# Minibinder design against a Pseudomonas Xre/MbcA/ParS antitoxin

The target was the antitoxin Xre/MbcA/ParS toxin-binding domain-containing protein from Pseudomonas.

Target sequence: MPTSTQSNHSPPTADPLELLVGRERIGNPLQIFELIESGIPITNAARVLSELDFMGNQLVLAKIIGMSPRALLRRAQRTDSALSPTLSSRLFTFVQVLMQAEAVFGSRQLAAKWITKPALGLERYPPIDLLTNPQGAEIVADFLARMEHGVYH

Starting binder sequence: HESERERERRVEREEDLAAEAMELLIEPGDLTPAERRLKEELIAFFANGSEGWTPELERRAREAIRELERRR

Here is the predicted structure of the unmutated complex.
Amino acid sequence: MPTSTQSNHSPPTADPLELLVGRERIGNPLQIFELIESGIPITNAARVLSELDFMGNQLVLAKIIGMSPRALLRRAQRTDSALSPTLSSRLFTFVQVLMQAEAVFGSRQLAAKWITKPALGLERYPPIDLLTNPQGAEIVADFLARMEHGVYH
Amino acid sequence: HESERERERRVEREEDLAAEAMELLIEPGDLTPAERRLKEELIAFFANGSEGWTPELERRAREAIRELERRR
């Protein structure tokens, strides 16, 4: 009696963090650190941003990556096509926070709207504007954690 | 009169220069007030579909690249 359902070929929802850093690095924080220090490949960045439906959002790309969608794709075709360590860290933080927000709001679409719009609980800062440095990222992550506790407790 | 292909190449050069400057302006560190204003203008340039490029903006972007690279 086979449940040889082609095995688990439920369509893999591509995990955005796996797309960004590679499946082999998930669960290996020192390997992720090393990748960020050497630079995340721009092709990975473009794939993640497309999967998350941000490739066409020129404001998000300008704020996180500092370039247009066209410029990002042109650089992906060059031999030195990796983000700097700073841009790699910024993108990684953005994706982590977006995934945390998705877990809190229950949908990627709602998380994407929330992260780009003024948030009353953050003094009307759009959350994306706080992700410019580690302290701001901590503020946003703590806010999401408090929302999660209020929702489930 | 600028052809469509010539306009596309010009915009690509403007975008590439803007991105080079932004890569340096995004770095954590002390930016002068002029550099912070330039960063905001480049963000607006990209957010407006790569519109609003002027010779003055280009000069400021090139100067910022030179100065930021000279600092390390």

All structures and binding effects described here were predicted by computation, not measured in experiments.

## 1. Glu12Ser

Glu12Ser, in the binder's first helix, was predicted to leave binding about unchanged. The mutation replaced a long acidic side chain with a short polar one. Neither the starting design nor the variant could be placed reliably on the target, so the result said little about what this position needed. The starting design remained the parent.

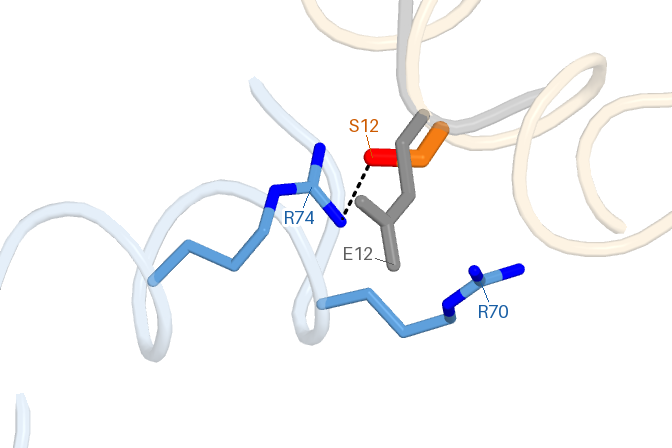
Glu12Ser near target Arg70 and Arg74, with the old side chain in gray, the new one in orange and target residues in blue. Only one of the repeated predictions is pictured each time, with dashes for its possible hydrogen bonds; the description keeps to bonds found in a majority of the models.

## 2. Asp16Ser

Changing Asp16 to serine, one turn further along the same helix, gave a poorer predicted binder. A negative charge was removed, and that may have mattered, but with the binding geometry uncertain for both sequences, the loss could not be traced to a particular contact. Asp16 was retained.

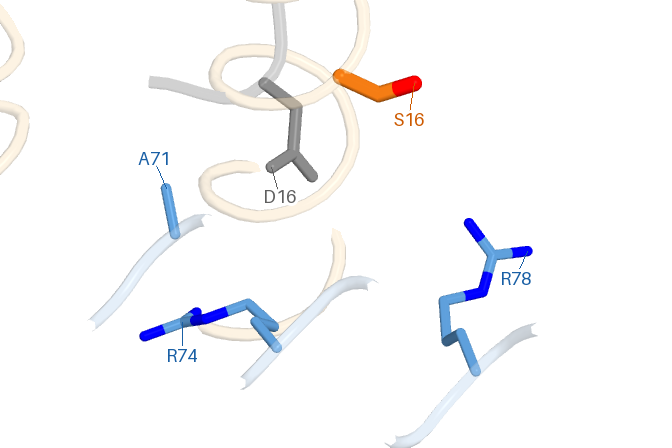
Asp16Ser with target Ala71, Arg74 and Arg78.

## 3. Lys39Gln

Lys39Gln, in the binder's second helix, was predicted to be advantageous, and this variant became the parent. Unlike the starting design, it had a modelled position on the target clear enough for contacts to be read. Gln39 itself made no consistent contact with the target, however, so the interface did not explain the gain. Removing a positive charge might have helped indirectly, through the binder's own fold or its overall electrostatics.

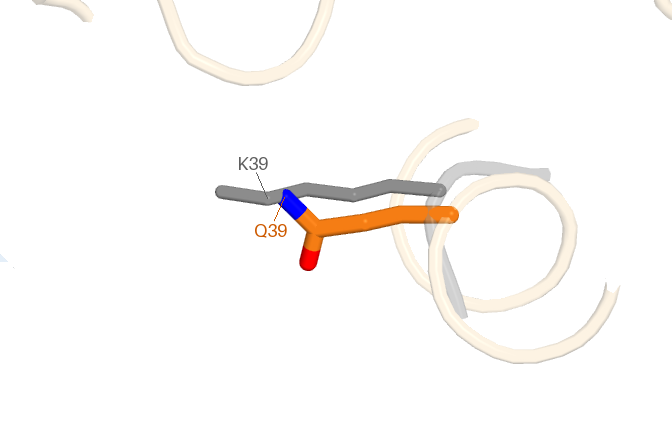
Lys39Gln, with no target residue near enough to be drawn.

## 4. Glu12Lys

The Glu12Lys mutation in the first helix was predicted to be severely damaging. In the parent, Glu12 lay against target Arg74 and formed a backbone hydrogen bond with it. With lysine, the binder no longer had a well-defined place on the target.

Repulsion between the new positive charge and the arginine was a likely cause. This would also fit the lack of change with uncharged serine, although that variant came from a parent of uncertain geometry. Glu12 was kept.

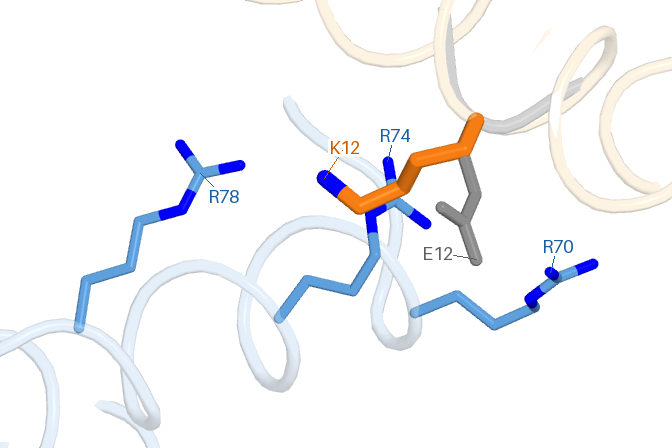
Glu12Lys overlaid on the parent's pose, with target Arg70, Arg74 and Arg78.

## 5. Asp16Gln

A large predicted loss followed from Asp16Gln, and the parent was unchanged. Asp16 had formed a salt bridge from the first helix to target Arg74, whereas the glutamine variant could not be docked with confidence. Glutamine can make hydrogen bonds but has no charge to pair with an arginine. Since serine had also fared worse here, the carboxylate was probably the important feature.

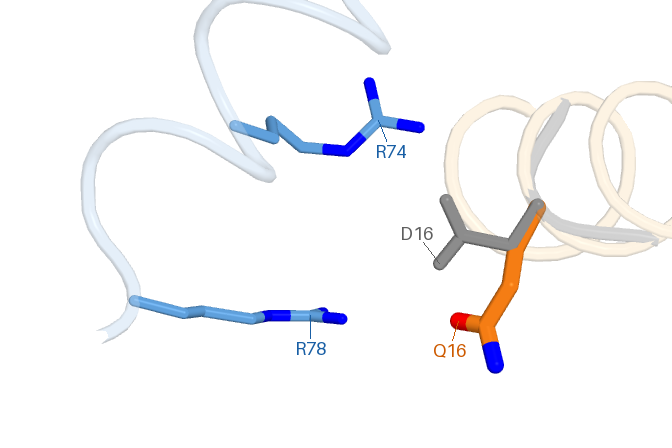
Asp16Gln superimposed on the parent's pose, beside target Arg74 and Arg78.

## 6. Phe46Met

Phe46Met, in the second helix, was predicted to boost binding greatly, and it was carried forward alongside Lys39Gln. Phenylalanine had rested against target Ala62, in a helix, and against Gly66, Met67 and Ser68 in the loop that follows. Methionine touched the same residues, so new partners did not account for the gain. A slim, flexible hydrophobic chain may follow the contour of this helix and loop more closely than a rigid aromatic ring can.

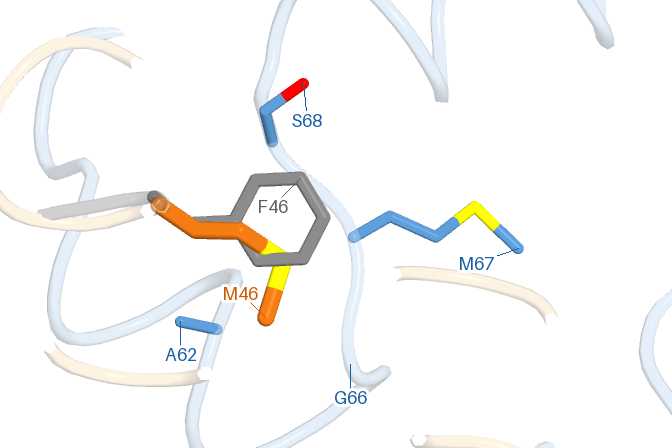
Phe46Met with target Ala62, Gly66, Met67 and Ser68.

## 7. Glu27Asp

Glu27Asp, in the loop after the binder's first helix, was predicted to be tolerated. Glu27 had hydrogen-bonded to target Thr86, which the shorter aspartate only grazed. Meanwhile, binder Ile26 picked up a packing contact with target Ile65. Either the hydrogen bond contributed little or the new packing made up for it. With no clear gain, the parent stayed as it was.

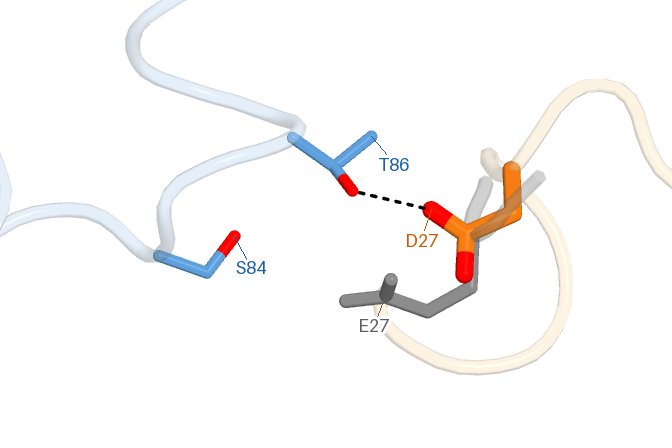
Glu27Asp near target Ser84 and Thr86.

## 8. Ser50Thr

Ser50Thr, in the loop following the second helix, was predicted to diminish binding. Serine had made only glancing contact with target Ser68, while threonine formed a hydrogen bond to target Arg70. The contacts therefore did not explain the loss, and an added hydrogen bond proved no guarantee of a better design. The branched side chain may have restricted the shape of the binder's loop. Ser50 was retained.

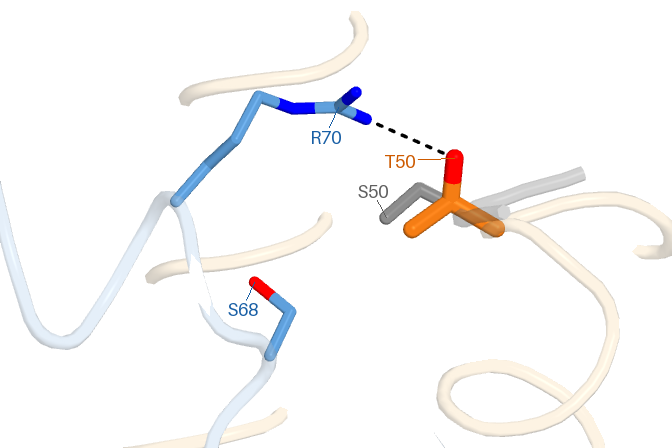
Ser50Thr with target Ser68 and Arg70.

## 9. Met22Leu

Met22Leu, in the first helix, produced a far poorer predicted binder and was dropped. Met22 had lain against target Gly66, and the leucine variant had no dependable modelled arrangement with the target. Because glycine lacks a side chain, its neighbour can come right up to the backbone. Leucine is also hydrophobic, but it is shorter than methionine and branched, and it may have been unable to make that close approach.

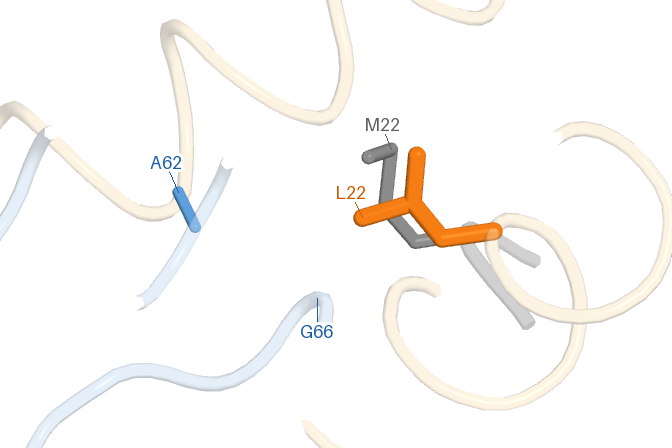
Met22Leu near target Ala62 and Gly66.

## 10. Ala47Glu

Ala47Glu, in the second helix, was predicted to be highly damaging. Both the original alanine and the glutamate sat against target Leu59, so the contact survived but its chemistry changed. A small nonpolar group gave way to a larger, charged one that gained no salt bridge. The cost of shielding a carboxylate from water beside a leucine, perhaps together with crowding, could explain the loss. The parent kept Ala47.

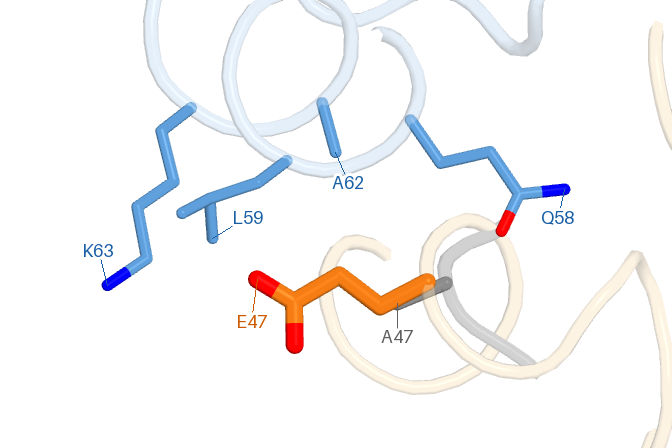
Ala47Glu with target Gln58, Leu59, Ala62 and Lys63.

## 11. Glu23Lys

Reversing a charge in the first helix with Glu23Lys led to a steep predicted loss. The parent's Glu23 had formed a salt bridge with target Arg75, and with lysine in its place the binder's position became uncertain. The mutation probably turned an attraction into a repulsion, much as Glu12Lys appeared to disturb the contact with neighbouring target Arg74. It was not carried forward.

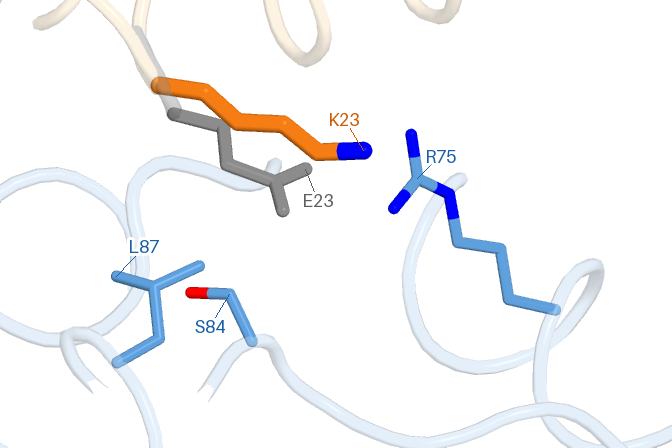
Glu23Lys overlaid on the parent's pose, with target Arg75, Ser84 and Leu87.

## 12. Ala19Trp

Ala19Trp, also in the first helix, was predicted to diminish binding sharply. Alanine had only brushed target Gly66, Met67 and Arg75, and the tryptophan variant did not settle into a reliable complex. Light contact evidently need not mean that there is a cavity to fill. The bulky ring probably held the binder's helix away from the target, and Ala19 stayed in the parent.

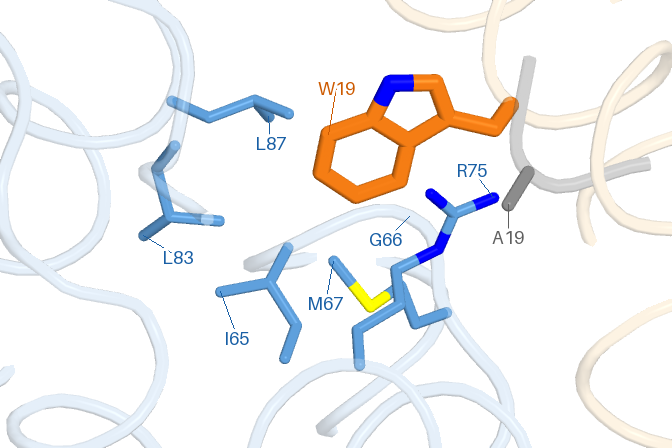
Ala19Trp with target Ile65, Gly66, Met67, Arg75, Leu83 and Leu87.

## 13. Glu15Met

The Glu15Met variant was a much poorer predicted binder than its parent. From the first helix, Glu15 had packed against target Arg70 and formed salt bridges with both Arg70 and Arg74. Methionine has a similar reach and could in principle pack along an arginine, but it cannot supply the opposite charge. The variant's placement became unreliable, suggesting that these salt bridges helped to locate the helix. Glu15 was retained.

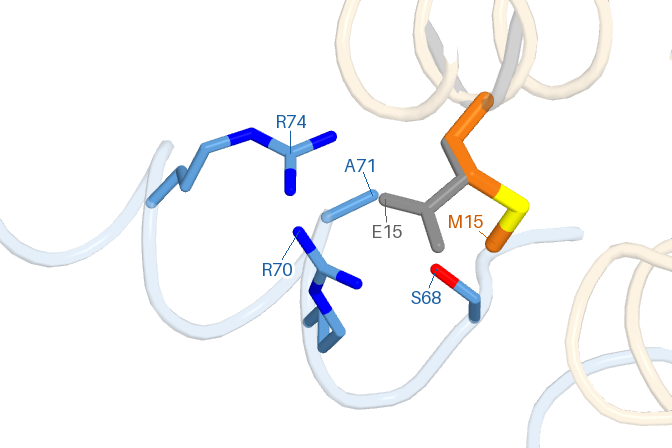
Glu15Met superimposed on the parent's pose, with target Ser68, Arg70, Ala71 and Arg74.

## 14. Ile26Leu

Ile26Leu, at the end of the first helix, brought a large predicted gain and joined Lys39Gln and Phe46Met in the new parent. Isoleucine had packed against target Leu87 and Arg90, while leucine kept only the Arg90 contact, so the contacts alone did not explain the improvement. The two side chains are the same size, but leucine branches further from the backbone and is generally more at home in a helix. It may have steadied the helix end or fitted better along the nonpolar stem of the arginine.

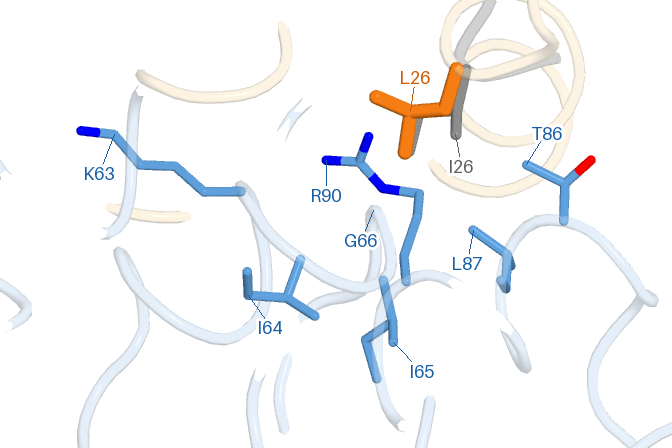
Ile26Leu with target Lys63, Ile64, Ile65, Gly66, Thr86, Leu87 and Arg90.

## 15. Glu27Lys

Glu27Lys made no appreciable difference to predicted binding, and the parent was kept. In the loop next to Leu26, glutamate had both packed against target Thr86 and hydrogen-bonded to it. Lysine preserved the packing and lost the hydrogen bond. In contrast to binder positions 12 and 23, this one accepted a charge reversal, perhaps because its partner was an uncharged threonine and not an arginine.

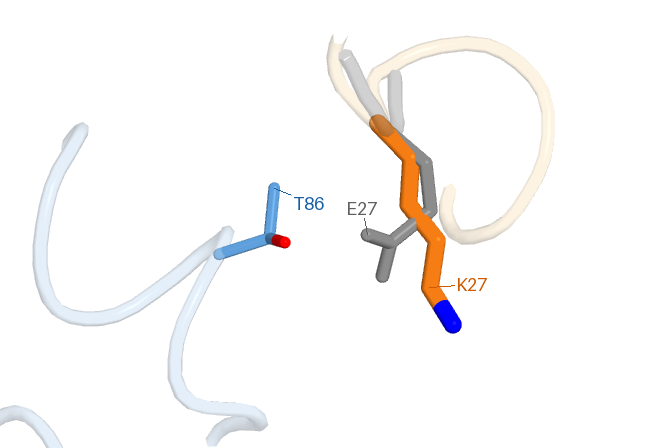
Glu27Lys beside target Thr86.

## 16. Glu27Gln

At the same loop position, Glu27Gln was predicted to be tolerated. Glutamine reproduced both the hydrogen bond and the packing that glutamate made with target Thr86, as might be expected of an amide of nearly the same shape. Together with the aspartate and lysine variants, this suggested that neither the charge nor the hydrogen bond mattered much here. Glu27 remained in the parent.

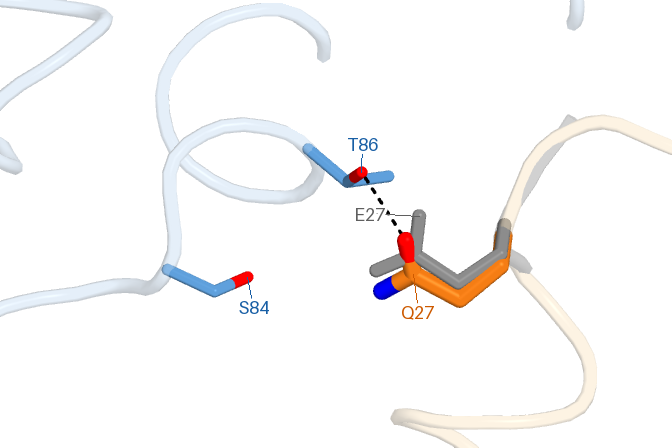
Glu27Gln near target Ser84 and Thr86.

## 17. Gly49Asn

Predicted binding was essentially level after Gly49Asn, in the loop beyond the second helix. Gly49 had formed a backbone hydrogen bond with target Gln58, and asparagine also hydrogen-bonded to that residue. Binder Leu26 additionally came to pack against target Ile65, without a clear benefit. Asparagine can adopt many of the turn conformations open to glycine, which may be why the loop accepted it. The mutation was not adopted.

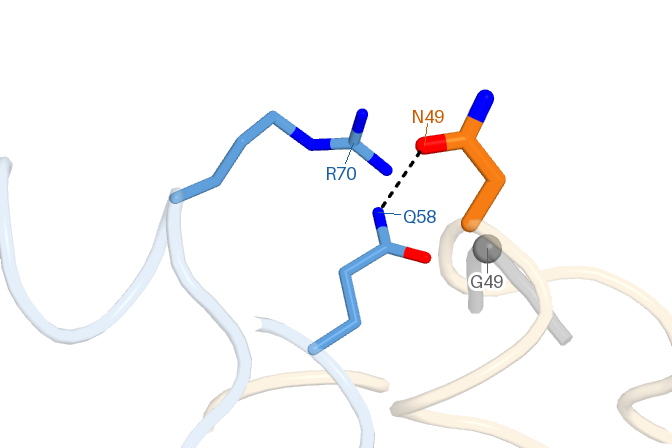
Gly49Asn with target Gln58 and Arg70.

## 18. Ala19Leu

Ala19Leu, in the first helix, was predicted to be strongly damaging, leaving the parent in place. Alanine had again been in only slight contact with target Gly66, Met67 and Arg75, and the leucine variant could not be positioned with any certainty. Leucine is much smaller than tryptophan and well suited to helices, so the loss with both pointed to very limited room at this position.

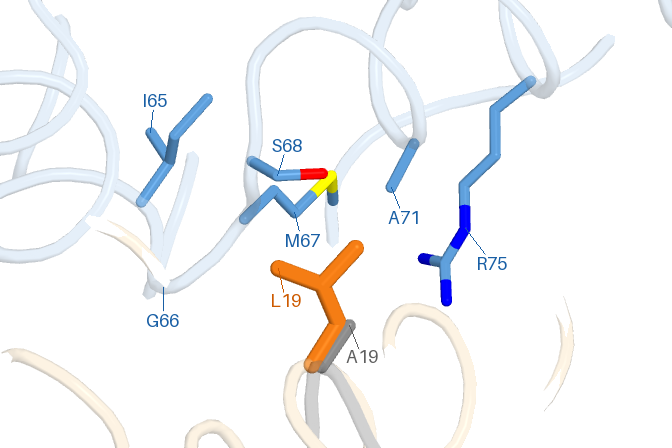
Ala19Leu overlaid on the parent's pose, with target Ile65, Gly66, Met67, Ser68, Ala71 and Arg75.

## Final design

The best design carried Ile26Leu, Lys39Gln and Phe46Met. It was a far better predicted binder than the starting design, and its interface was modelled with confidence.

Final binder sequence: HESERERERRVEREEDLAAEAMELLLEPGDLTPAERRLQEELIAFMANGSEGWTPELERRAREAIRELERRR

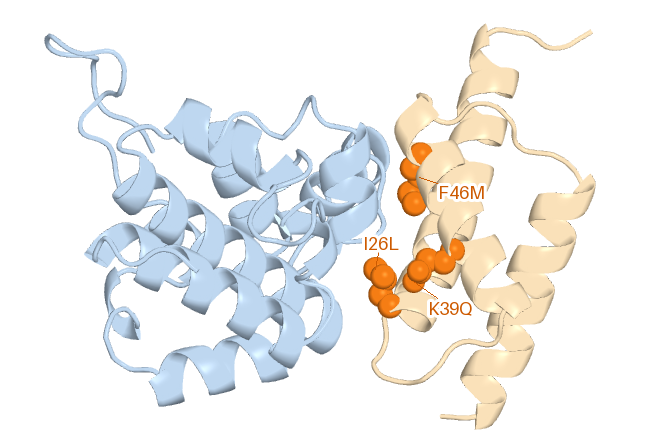
The final complex, with the target in pale blue, the binder in pale orange and side chains that differ from the start as orange spheres.

## What the predictions favor for this target

The predictions favored an acidic face on the binder's first helix, opposite target Arg70 and Arg74. Binder Glu15 paired with both arginines, Asp16 paired with Arg74, and Glu12 lay against Arg74. Glutamate was also preferred to lysine at position 23, although in the final model it packed against target Ser84 and Leu87 instead of bridging to Arg75. Neutral replacements at positions 15 and 16 and positive charges at 12 and 23 are best avoided.

Nonpolar contacts appeared to depend on shape. Around the target's Gly66 loop, flexible methionine was favored over leucine at binder position 22 and over phenylalanine at 46. Leucine was preferred to isoleucine at 26, against target Arg90. Binder Ile43 also packed against target Ala62 and Lys63, but was never varied. Alanine was favored at 19, where bulkier residues brought large predicted losses, and at 47, where glutamate fared badly beside target Leu59.

The loops were more permissive. Binder position 27 accepted acidic, neutral and basic side chains beside target Thr86, and position 49 accepted glycine or asparagine beside target Gln58. Serine was nevertheless favored over threonine at 50, and in the final model it made its own hydrogen bond to target Arg70. Away from the interface, the predictions favored glutamine over lysine at binder position 39, for reasons the contacts did not reveal.